# Tuning a nanobody against a T9SS sorting domain protein

The target is a T9SS type A sorting domain-containing protein from Bacteroidota, and the starting binder is a 123-residue nanobody that rests all three CDR loops on its strands and nearby loops.

Target sequence: MKRLLLIVFIALFSTVSEAQTRPLPLTGAQSSIVRFYPNPATSVINFDFQKDYEKGYSIQIFNAILGRKMYEQANMPERMNVNLSEFSRGIYIYQLRDKSGRMVESGKFQVAK

Starting nanobody: QVQLQESGGGLVQPGGSLRLSCAASGFTSGTIIMNWVRQAPGEGREWVSSIDWDRGFIYYADSVKGRFTIARDNVKNTLYLLMDSLKSDDTAVYYCARREWSTTGNLIATISWGQGTQVTVSS

This is the structural model for those sequences.
Amino acid sequence: MKRLLLIVFIALFSTVSEAQTRPLPLTGAQSSIVRFYPNPATSVINFDFQKDYEKGYSIQIFNAILGRKMYEQANMPERMNVNLSEFSRGIYIYQLRDKSGRMVESGKFQVAK
Amino acid sequence: QVQLQESGGGLVQPGGSLRLSCAASGFTSGTIIMNWVRQAPGEGREWVSSIDWDRGFIYYADSVKGRFTIARDNVKNTLYLLMDSLKSDDTAVYYCARREWSTTGNLIATISWGQGTQVTVSS
Repeated sequence: MKRLLLIVFIALFSTVSEAQTRPLPLTGAQSSIVRFYPNPATSVINFDFQKDYEKGYSIQIFNAILGRKMYEQANMPERMNVNLSEFSRGIYIYQLRDKSGRMVESGKFQVAK
Repeated sequence: QVQLQESGGGLVQPGGSLRLSCAASGFTSGTIIMNWVRQAPGEGREWVSSIDWDRGFIYYADSVKGRFTIARDNVKNTLYLLMDSLKSDDTAVYYCARREWSTTGNLIATISWGQGTQVTVSS
């Protein structure tokens, strides 16, 4: 019986999912175009441009597992709040595009409910 | 180039067990979700289980929760599906699939599929 493997994986994933022990950025670390918070998020997540904001950015947010697009905003404001009421617990990807449609940034955030 | 090869399928009696393997090759940066998806004869594809490759978060469809276990071996780059308490309606071709979320360019994500391995549960 392989019940021990399941228990070990669950325990490891639980501790890892709560961990914020990621190494701090090292050499080559650069400011992202947006700052997003909180992470993990529960009811809302904010996306704030850190500098040199200009009109024409767009953002799409996907459920990372299912691939489903959960949110889309063209012509982002400089500070944006996204309501997460329709987001289930899990991992999500945001993809930021400039006014030409080129992806210039992506990131990963967790919804913890 | 991502290449995926499943193995471990076969014929098994109800209540039996199987272990599926998916040997993966290719390396990319970015968020990688590895998946098991199945397709029964005459039906569409049904998602079974997923794992976030770098963090190891695991997800199951309700139909298999408690019976199936997804696992990974980062050294061998191999994805597993351990299937216990098999039922006749688990009969399907089982596919390994890799979703890679893009970090640059115009693509949103890419999906790579294996060839599939047949699982048949019959008395």

Numbering runs sequentially along each chain, not by an antibody scheme. In CDR1, T31 lies against target I93, and I33 against target A64 and I65. In CDR2, S50 and Y59 also meet I65, F57 covers target I91, and D52 and D54 form salt bridges with target K108. CDR3 sets W101 among target F62, A64, G67 and I93, while its backbone hydrogen bonds to target Q95, R97 and M103.

However plausible they look, all structures and binding effects here are predictions, not measurements.

## T31->Y

The short version for T31->Y: likely better binding. Threonine touches only target I93, whereas tyrosine also reaches S106 and G107 and hydrogen bonds to the S106 backbone. A long ring with a polar tip seems to suit this strand. The pose shifts, and binder R99 gains a hydrogen bond to the backbone of target I65. This mutant becomes the running best.

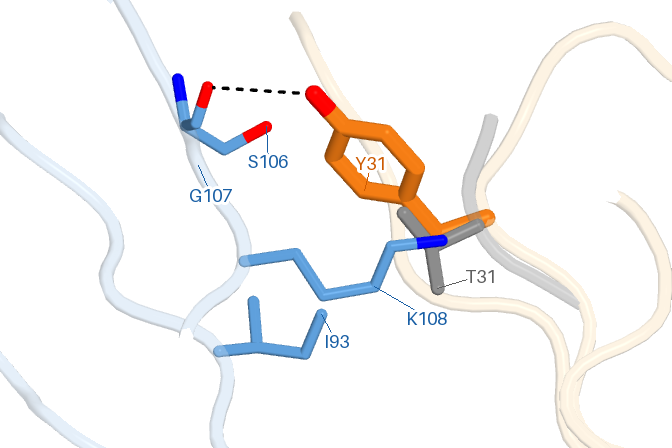
T31->Y, with the old side chain in gray, the new one in orange, and target I93, S106, G107 and K108 in blue. These views use one predicted model apiece and draw its polar contacts as dashes; the discussion ignores those that don't recur across predictions.

## F57->H and G105->N

With F57->H and G105->N, predicted binding deteriorates sharply versus the running best. Histidine keeps phenylalanine's contact with target Q110 but loses I91, while binder position 105 only grazes the target either way. Uncovering the hydrophobic I91 may be the cost, though the mutations cannot be separated.

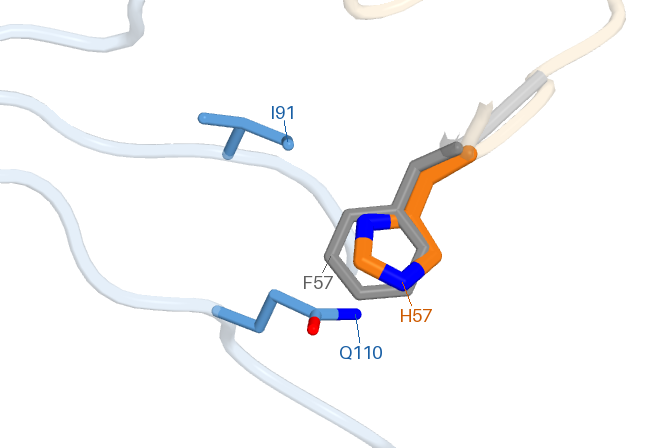
F57->H beside target I91 and Q110.

## R99->M and T103->L

Carrying R99->M and T103->L, the nanobody is probably a much weaker binder than the running best. Arginine hydrogen bonds to the backbone of target I65 and L66 and rests on G67, while binder T103 is peripheral. The mutant cannot be placed reliably, so blaming methionine's inability to donate those bonds is only an inference.

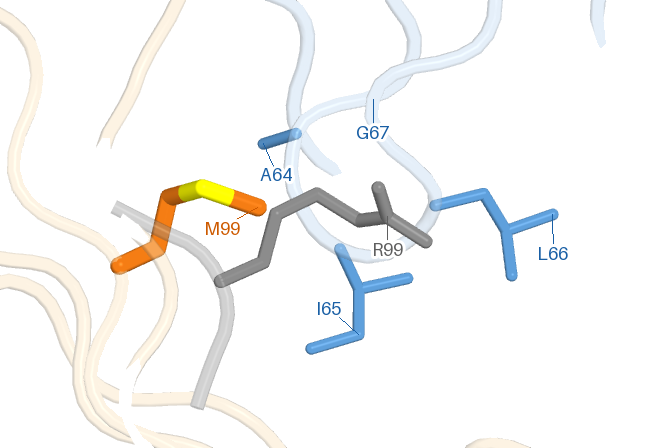
R99->M at the target loop from A64 to G67.

## F57->K

In the predictions, F57->K performs worse than the running best. Phenylalanine lies against target I91 and Q110, but lysine merely brushes Q110. A flexible, charged chain is probably a poor substitute for a flat hydrophobic face.

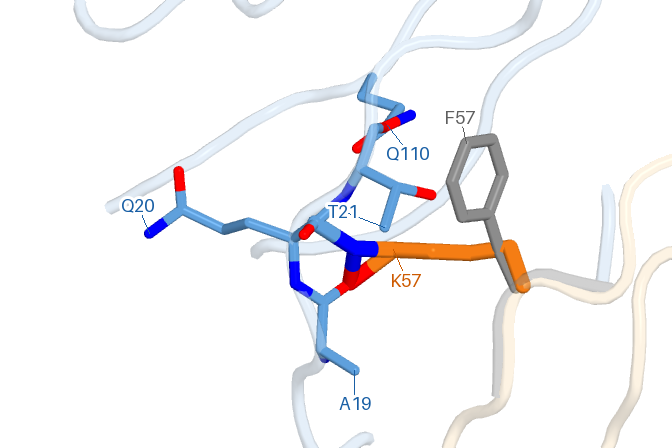
F57->K with target A19, Q20, T21 and Q110.

## R99->F

Predicted affinity after R99->F stands far below that of the running best. No trustworthy pose emerges, so the new contacts are unknown. This time position 99 changes alone, and phenylalanine has no side-chain donor to offer the backbone of target I65 and L66, which may explain the drop.

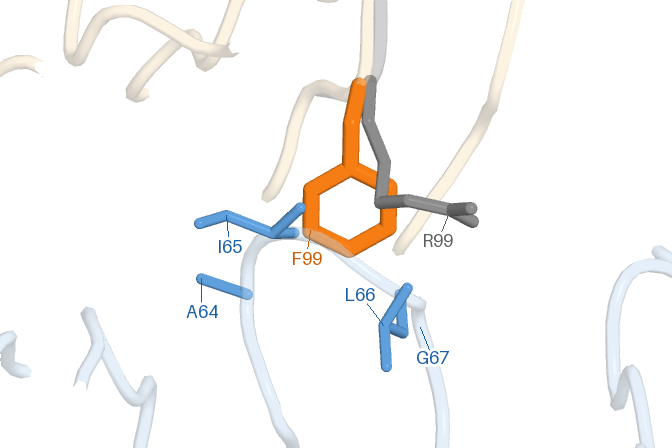
R99->F alongside target A64, I65, L66 and G67.

## F57->W

F57->W is expected to improve binding. Tryptophan keeps the contacts with target I91 and Q110 and extends to K108 and F109. Taken with histidine and lysine, this suggests that the site rewards a broad, largely nonpolar ring. W57 joins Y31 in the running best.

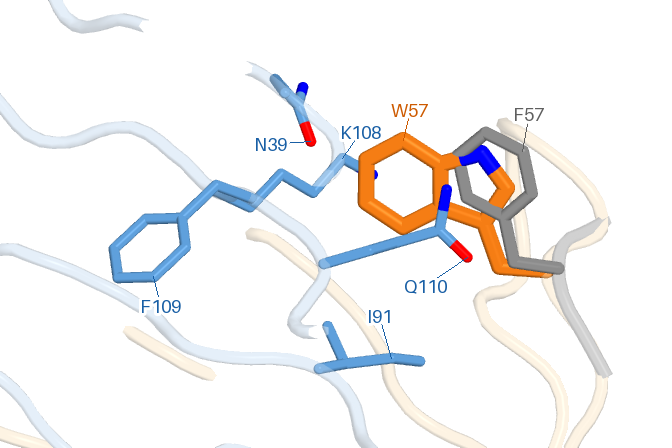
F57->W among target I91, K108, F109 and Q110.

## D54->W

With D54->W, modelled binding falls behind the running best. Aspartate's salt bridge to target K108 gives way to a glancing touch on target P23, and binder D52 no longer nestles against K108. The added bulk apparently finds little to replace the charge pair.

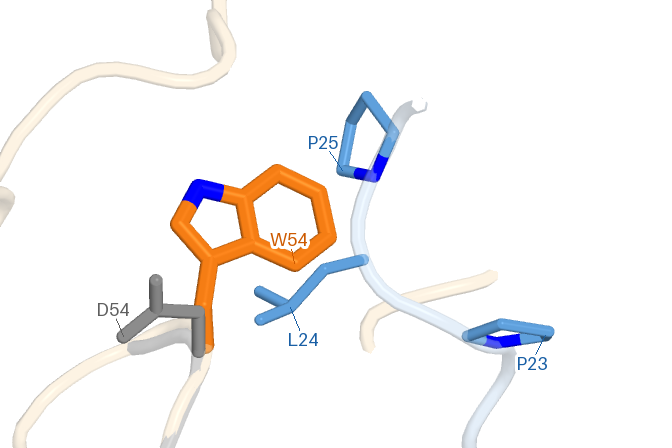
D54->W near target P23, L24 and P25.

## D52->K

The D52->K mutant is predicted to bind far more weakly than the running best. Aspartate sits against target K108 in a salt bridge, whereas lysine hardly reaches it, as like-charge repulsion would suggest. In the shifted pose, binder Y31 also loses its hold on target S106 and G107.

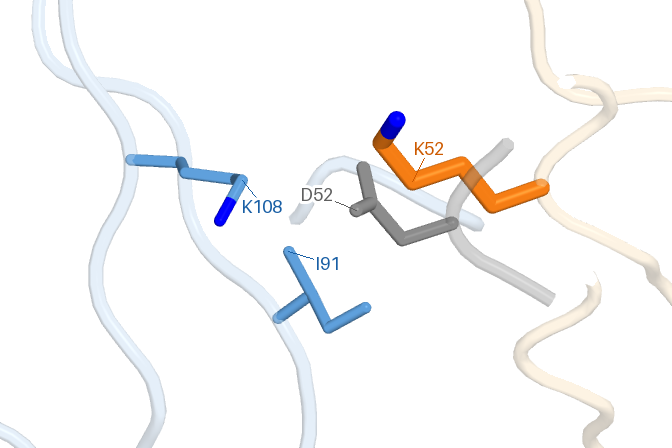
D52->K with target I91 and K108.

## R99->Y

Against the target, R99->Y is predicted to fare much worse than the running best. Tyrosine still touches target G67, but the hydrogen bonds to the I65 and L66 backbone disappear. Every replacement tried fits one reading: this loop favors arginine's long reach and its spread of hydrogen bond donors.

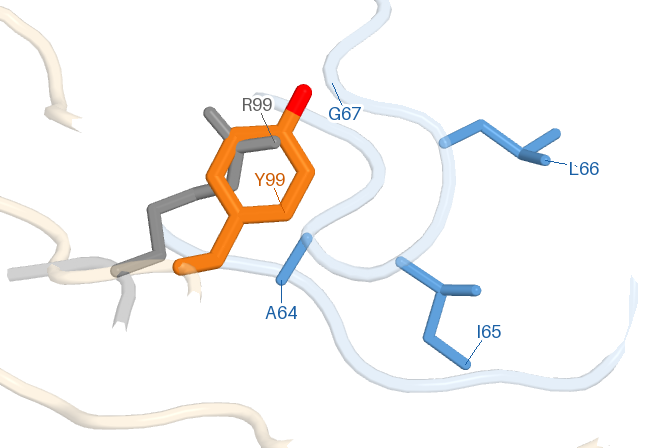
R99->Y facing target A64 through G67.

## T104->H

Computed affinity after T104->H is about level with that of the running best. Both side chains only skim target M103, so there seems to be little to gain or lose. The running best keeps T104.

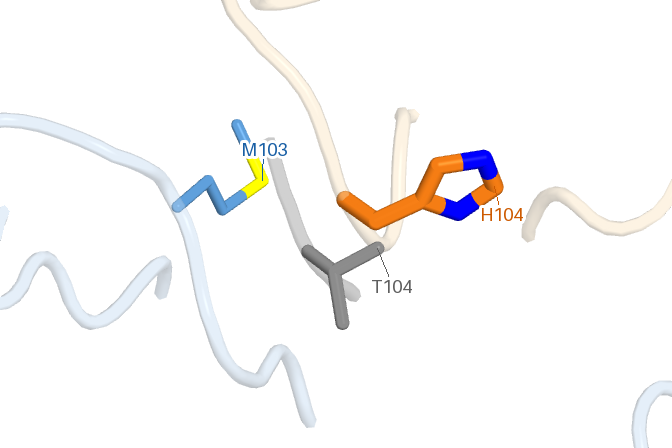
T104->H next to target M103.

## W101->F

The verdict on W101->F: likely worse binding. Phenylalanine preserves the contacts with target F62, A64 and I93, but gives up G67 and the hydrogen bond to the A64 backbone. Tryptophan's larger ring carries an NH donor, and both size and donor may matter here.

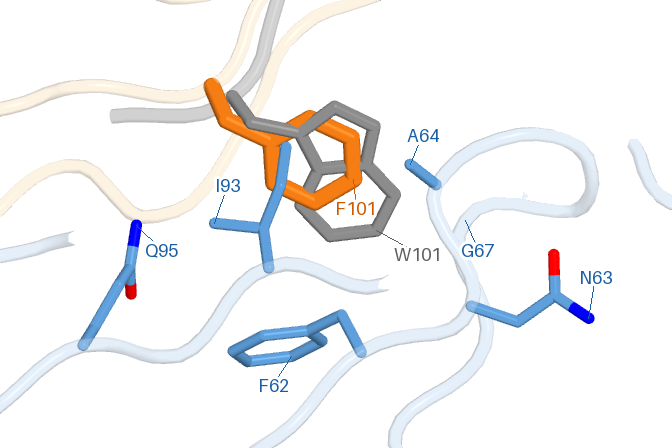
W101->F among target F62, A64, G67 and I93.

## G105->Y

With G105->Y, predicted binding weakens relative to the running best. Glycine lightly touches target R97 and M103, and tyrosine manages only a brush with M103. The pose moves, and the backbone of binder S102 loses its hydrogen bond to target Q95. Glycine may allow a loop shape that larger residues disturb, which would also fit the earlier mutant containing N105.

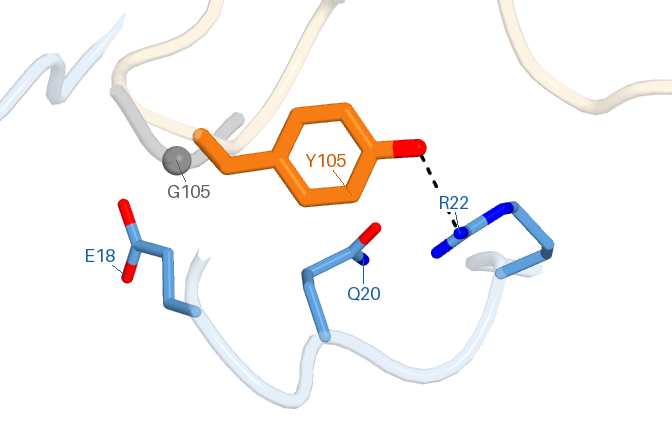
G105->Y with target E18, Q20 and R22.

## S50->T and Y59->T

Carrying S50->T and Y59->T, the binder is probably far weaker than the running best. Position 50 stays against target I65. Tyrosine at 59 spans target I65, R89, G90 and I91 and hydrogen bonds to Q110 and the G90 backbone, while the short threonine scarcely reaches that surface. Binder I33 also slips off I65 and I91. The lost ring is a plausible cause, but neither mutation is tested alone.

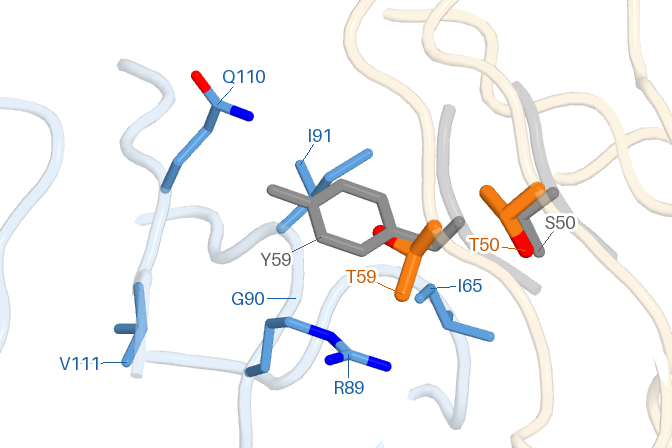
S50->T and Y59->T with target I65, R89, G90, I91 and Q110.

## R55->D and I108->P

The mutant with R55->D and I108->P is predicted to outperform the running best. Arginine at 55 makes little contact with target K108, whereas aspartate forms a salt bridge to it, although binder D54 loses its own. Proline at binder position 108 keeps isoleucine's contact with target F62 and the backbone hydrogen bond to Q95.

Better charge matching, a stiffer CDR3 or both could be responsible. The mutations enter the running best together.

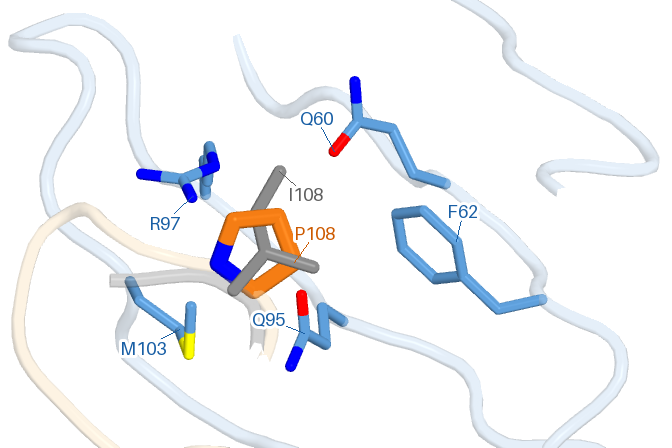
I108->P near target F62, Q95 and R97.

## W101->F alongside D55 and P108

Expected affinity after W101->F sits below that of the updated running best. Target G67 and the hydrogen bond to the A64 backbone are lost again, and a new contact between binder R99 and target L66 does not appear to compensate. The pose holds this time, which points more directly to tryptophan's own interactions.

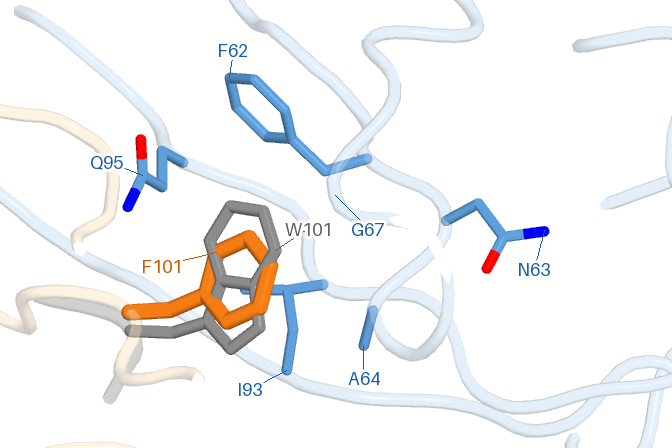
W101->F with target F62, A64, G67, I93 and Q95.

## I33->V and W101->F

In short, I33->V with W101->F is predicted to bind more weakly than the running best. Valine, one carbon smaller, keeps target A64 and I91 but lets go of I65, and phenylalanine shows the same losses as before. Since W101->F is unfavorable alone, valine's share is unclear.

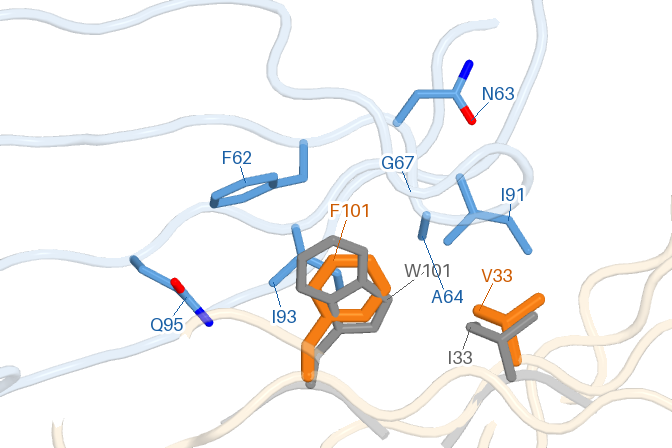
I33->V and W101->F with target F62, A64, G67, I91 and I93.

## Y59->D

With Y59->D, predicted binding holds roughly steady versus the running best. Tyrosine's broad packing and its hydrogen bond to target Q110 are traded for a salt bridge with target R89. Binder W57 moves from target K108 and Q110 onto I65 and G90. The charge pair, which threonine could not offer, may offset the missing ring. The running best retains Y59.

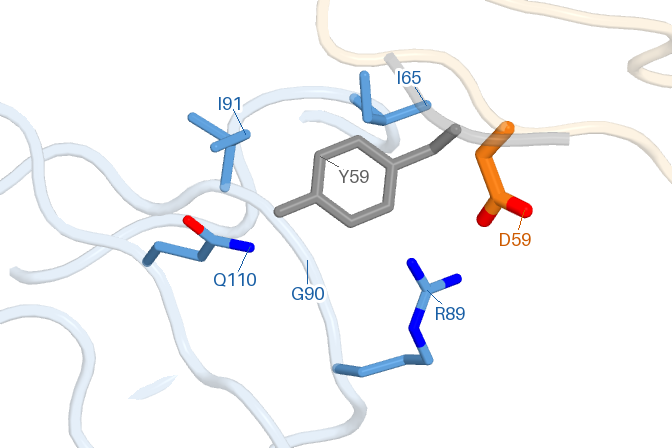
Y59->D beside target I65, R89, G90, I91 and Q110.

## N106->T

The N106->T mutant is expected to bind much like the running best. This position hydrogen bonds to target R97 through its own backbone, which threonine supplies just as asparagine does. N106 stays.

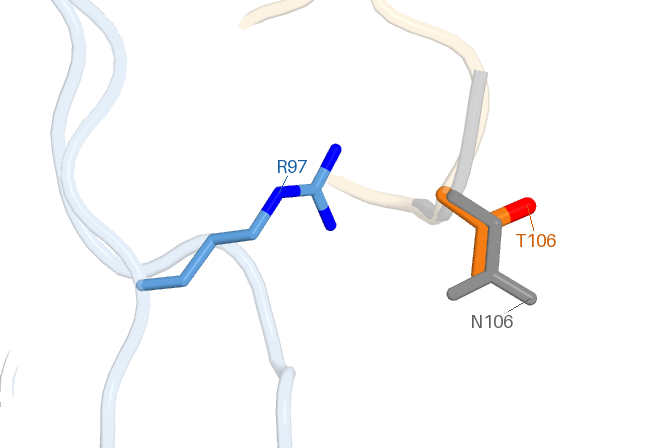
N106->T next to target R97.

## P108->Q

In the modelling, P108->Q does worse than the running best. Glutamine keeps the contact with target F62 and the backbone hydrogen bond to Q95, so the contacts do not explain the decline. Proline's rigidity may help hold CDR3 in shape.

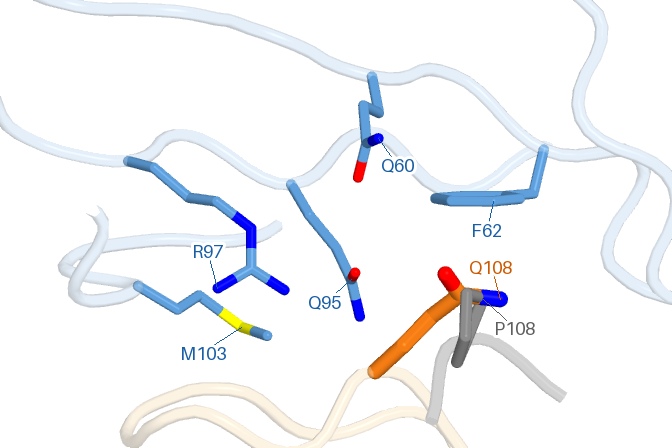
P108->Q with target F62, Q95, R97 and M103.

## The overall best: T31->Y, R55->D, F57->W and I108->P

The best design carries these four mutations. It is predicted to bind far better than the start, with a confidently modelled interface.

Final nanobody: QVQLQESGGGLVQPGGSLRLSCAASGFTSGYIIMNWVRQAPGEGREWVSSIDWDDGWIYYADSVKGRFTIARDNVKNTLYLLMDSLKSDDTAVYYCARREWSTTGNLPATISWGQGTQVTVSS

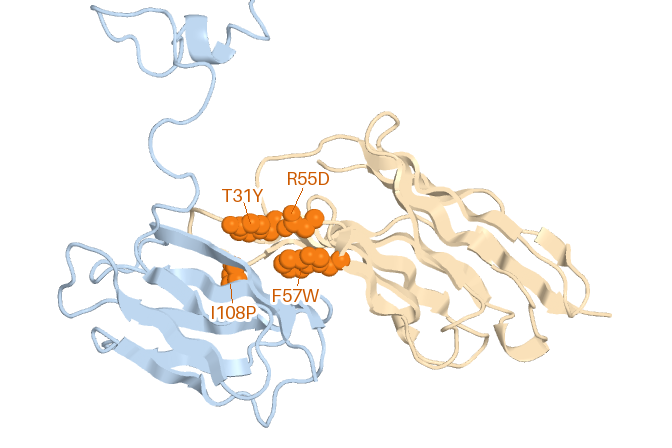
The whole final complex, with the target in pale blue, the binder in pale orange and the side chains that differ from the start as orange spheres.

## What this target wants from a binder

The predictions favor large aromatic side chains over the target's hydrophobic strand residues: tyrosine at binder position 31 on I93, tryptophan at 57 on I91, and tryptophan at 101 by F62. Binder Y31 and W101 also hydrogen bond to the target backbone, as does R99, whose replacement always accompanies a large predicted loss.

Around target K108, they favor acidic residues, with aspartate at binder position 52 and another salt bridge from 54 or 55. Binder position 59 accepts either a broadly packing tyrosine or an aspartate paired with target R89. In CDR3, glycine at 105 and proline at 108 look worth keeping, while 104 and 106 tolerate the substitutions tried.

The predictions argue against a positive charge facing target K108, smaller or charged residues at binder position 57, phenylalanine at 101, threonines at 50 and 59 together, and bulky rings at 54 or 105, where they find little to rest on.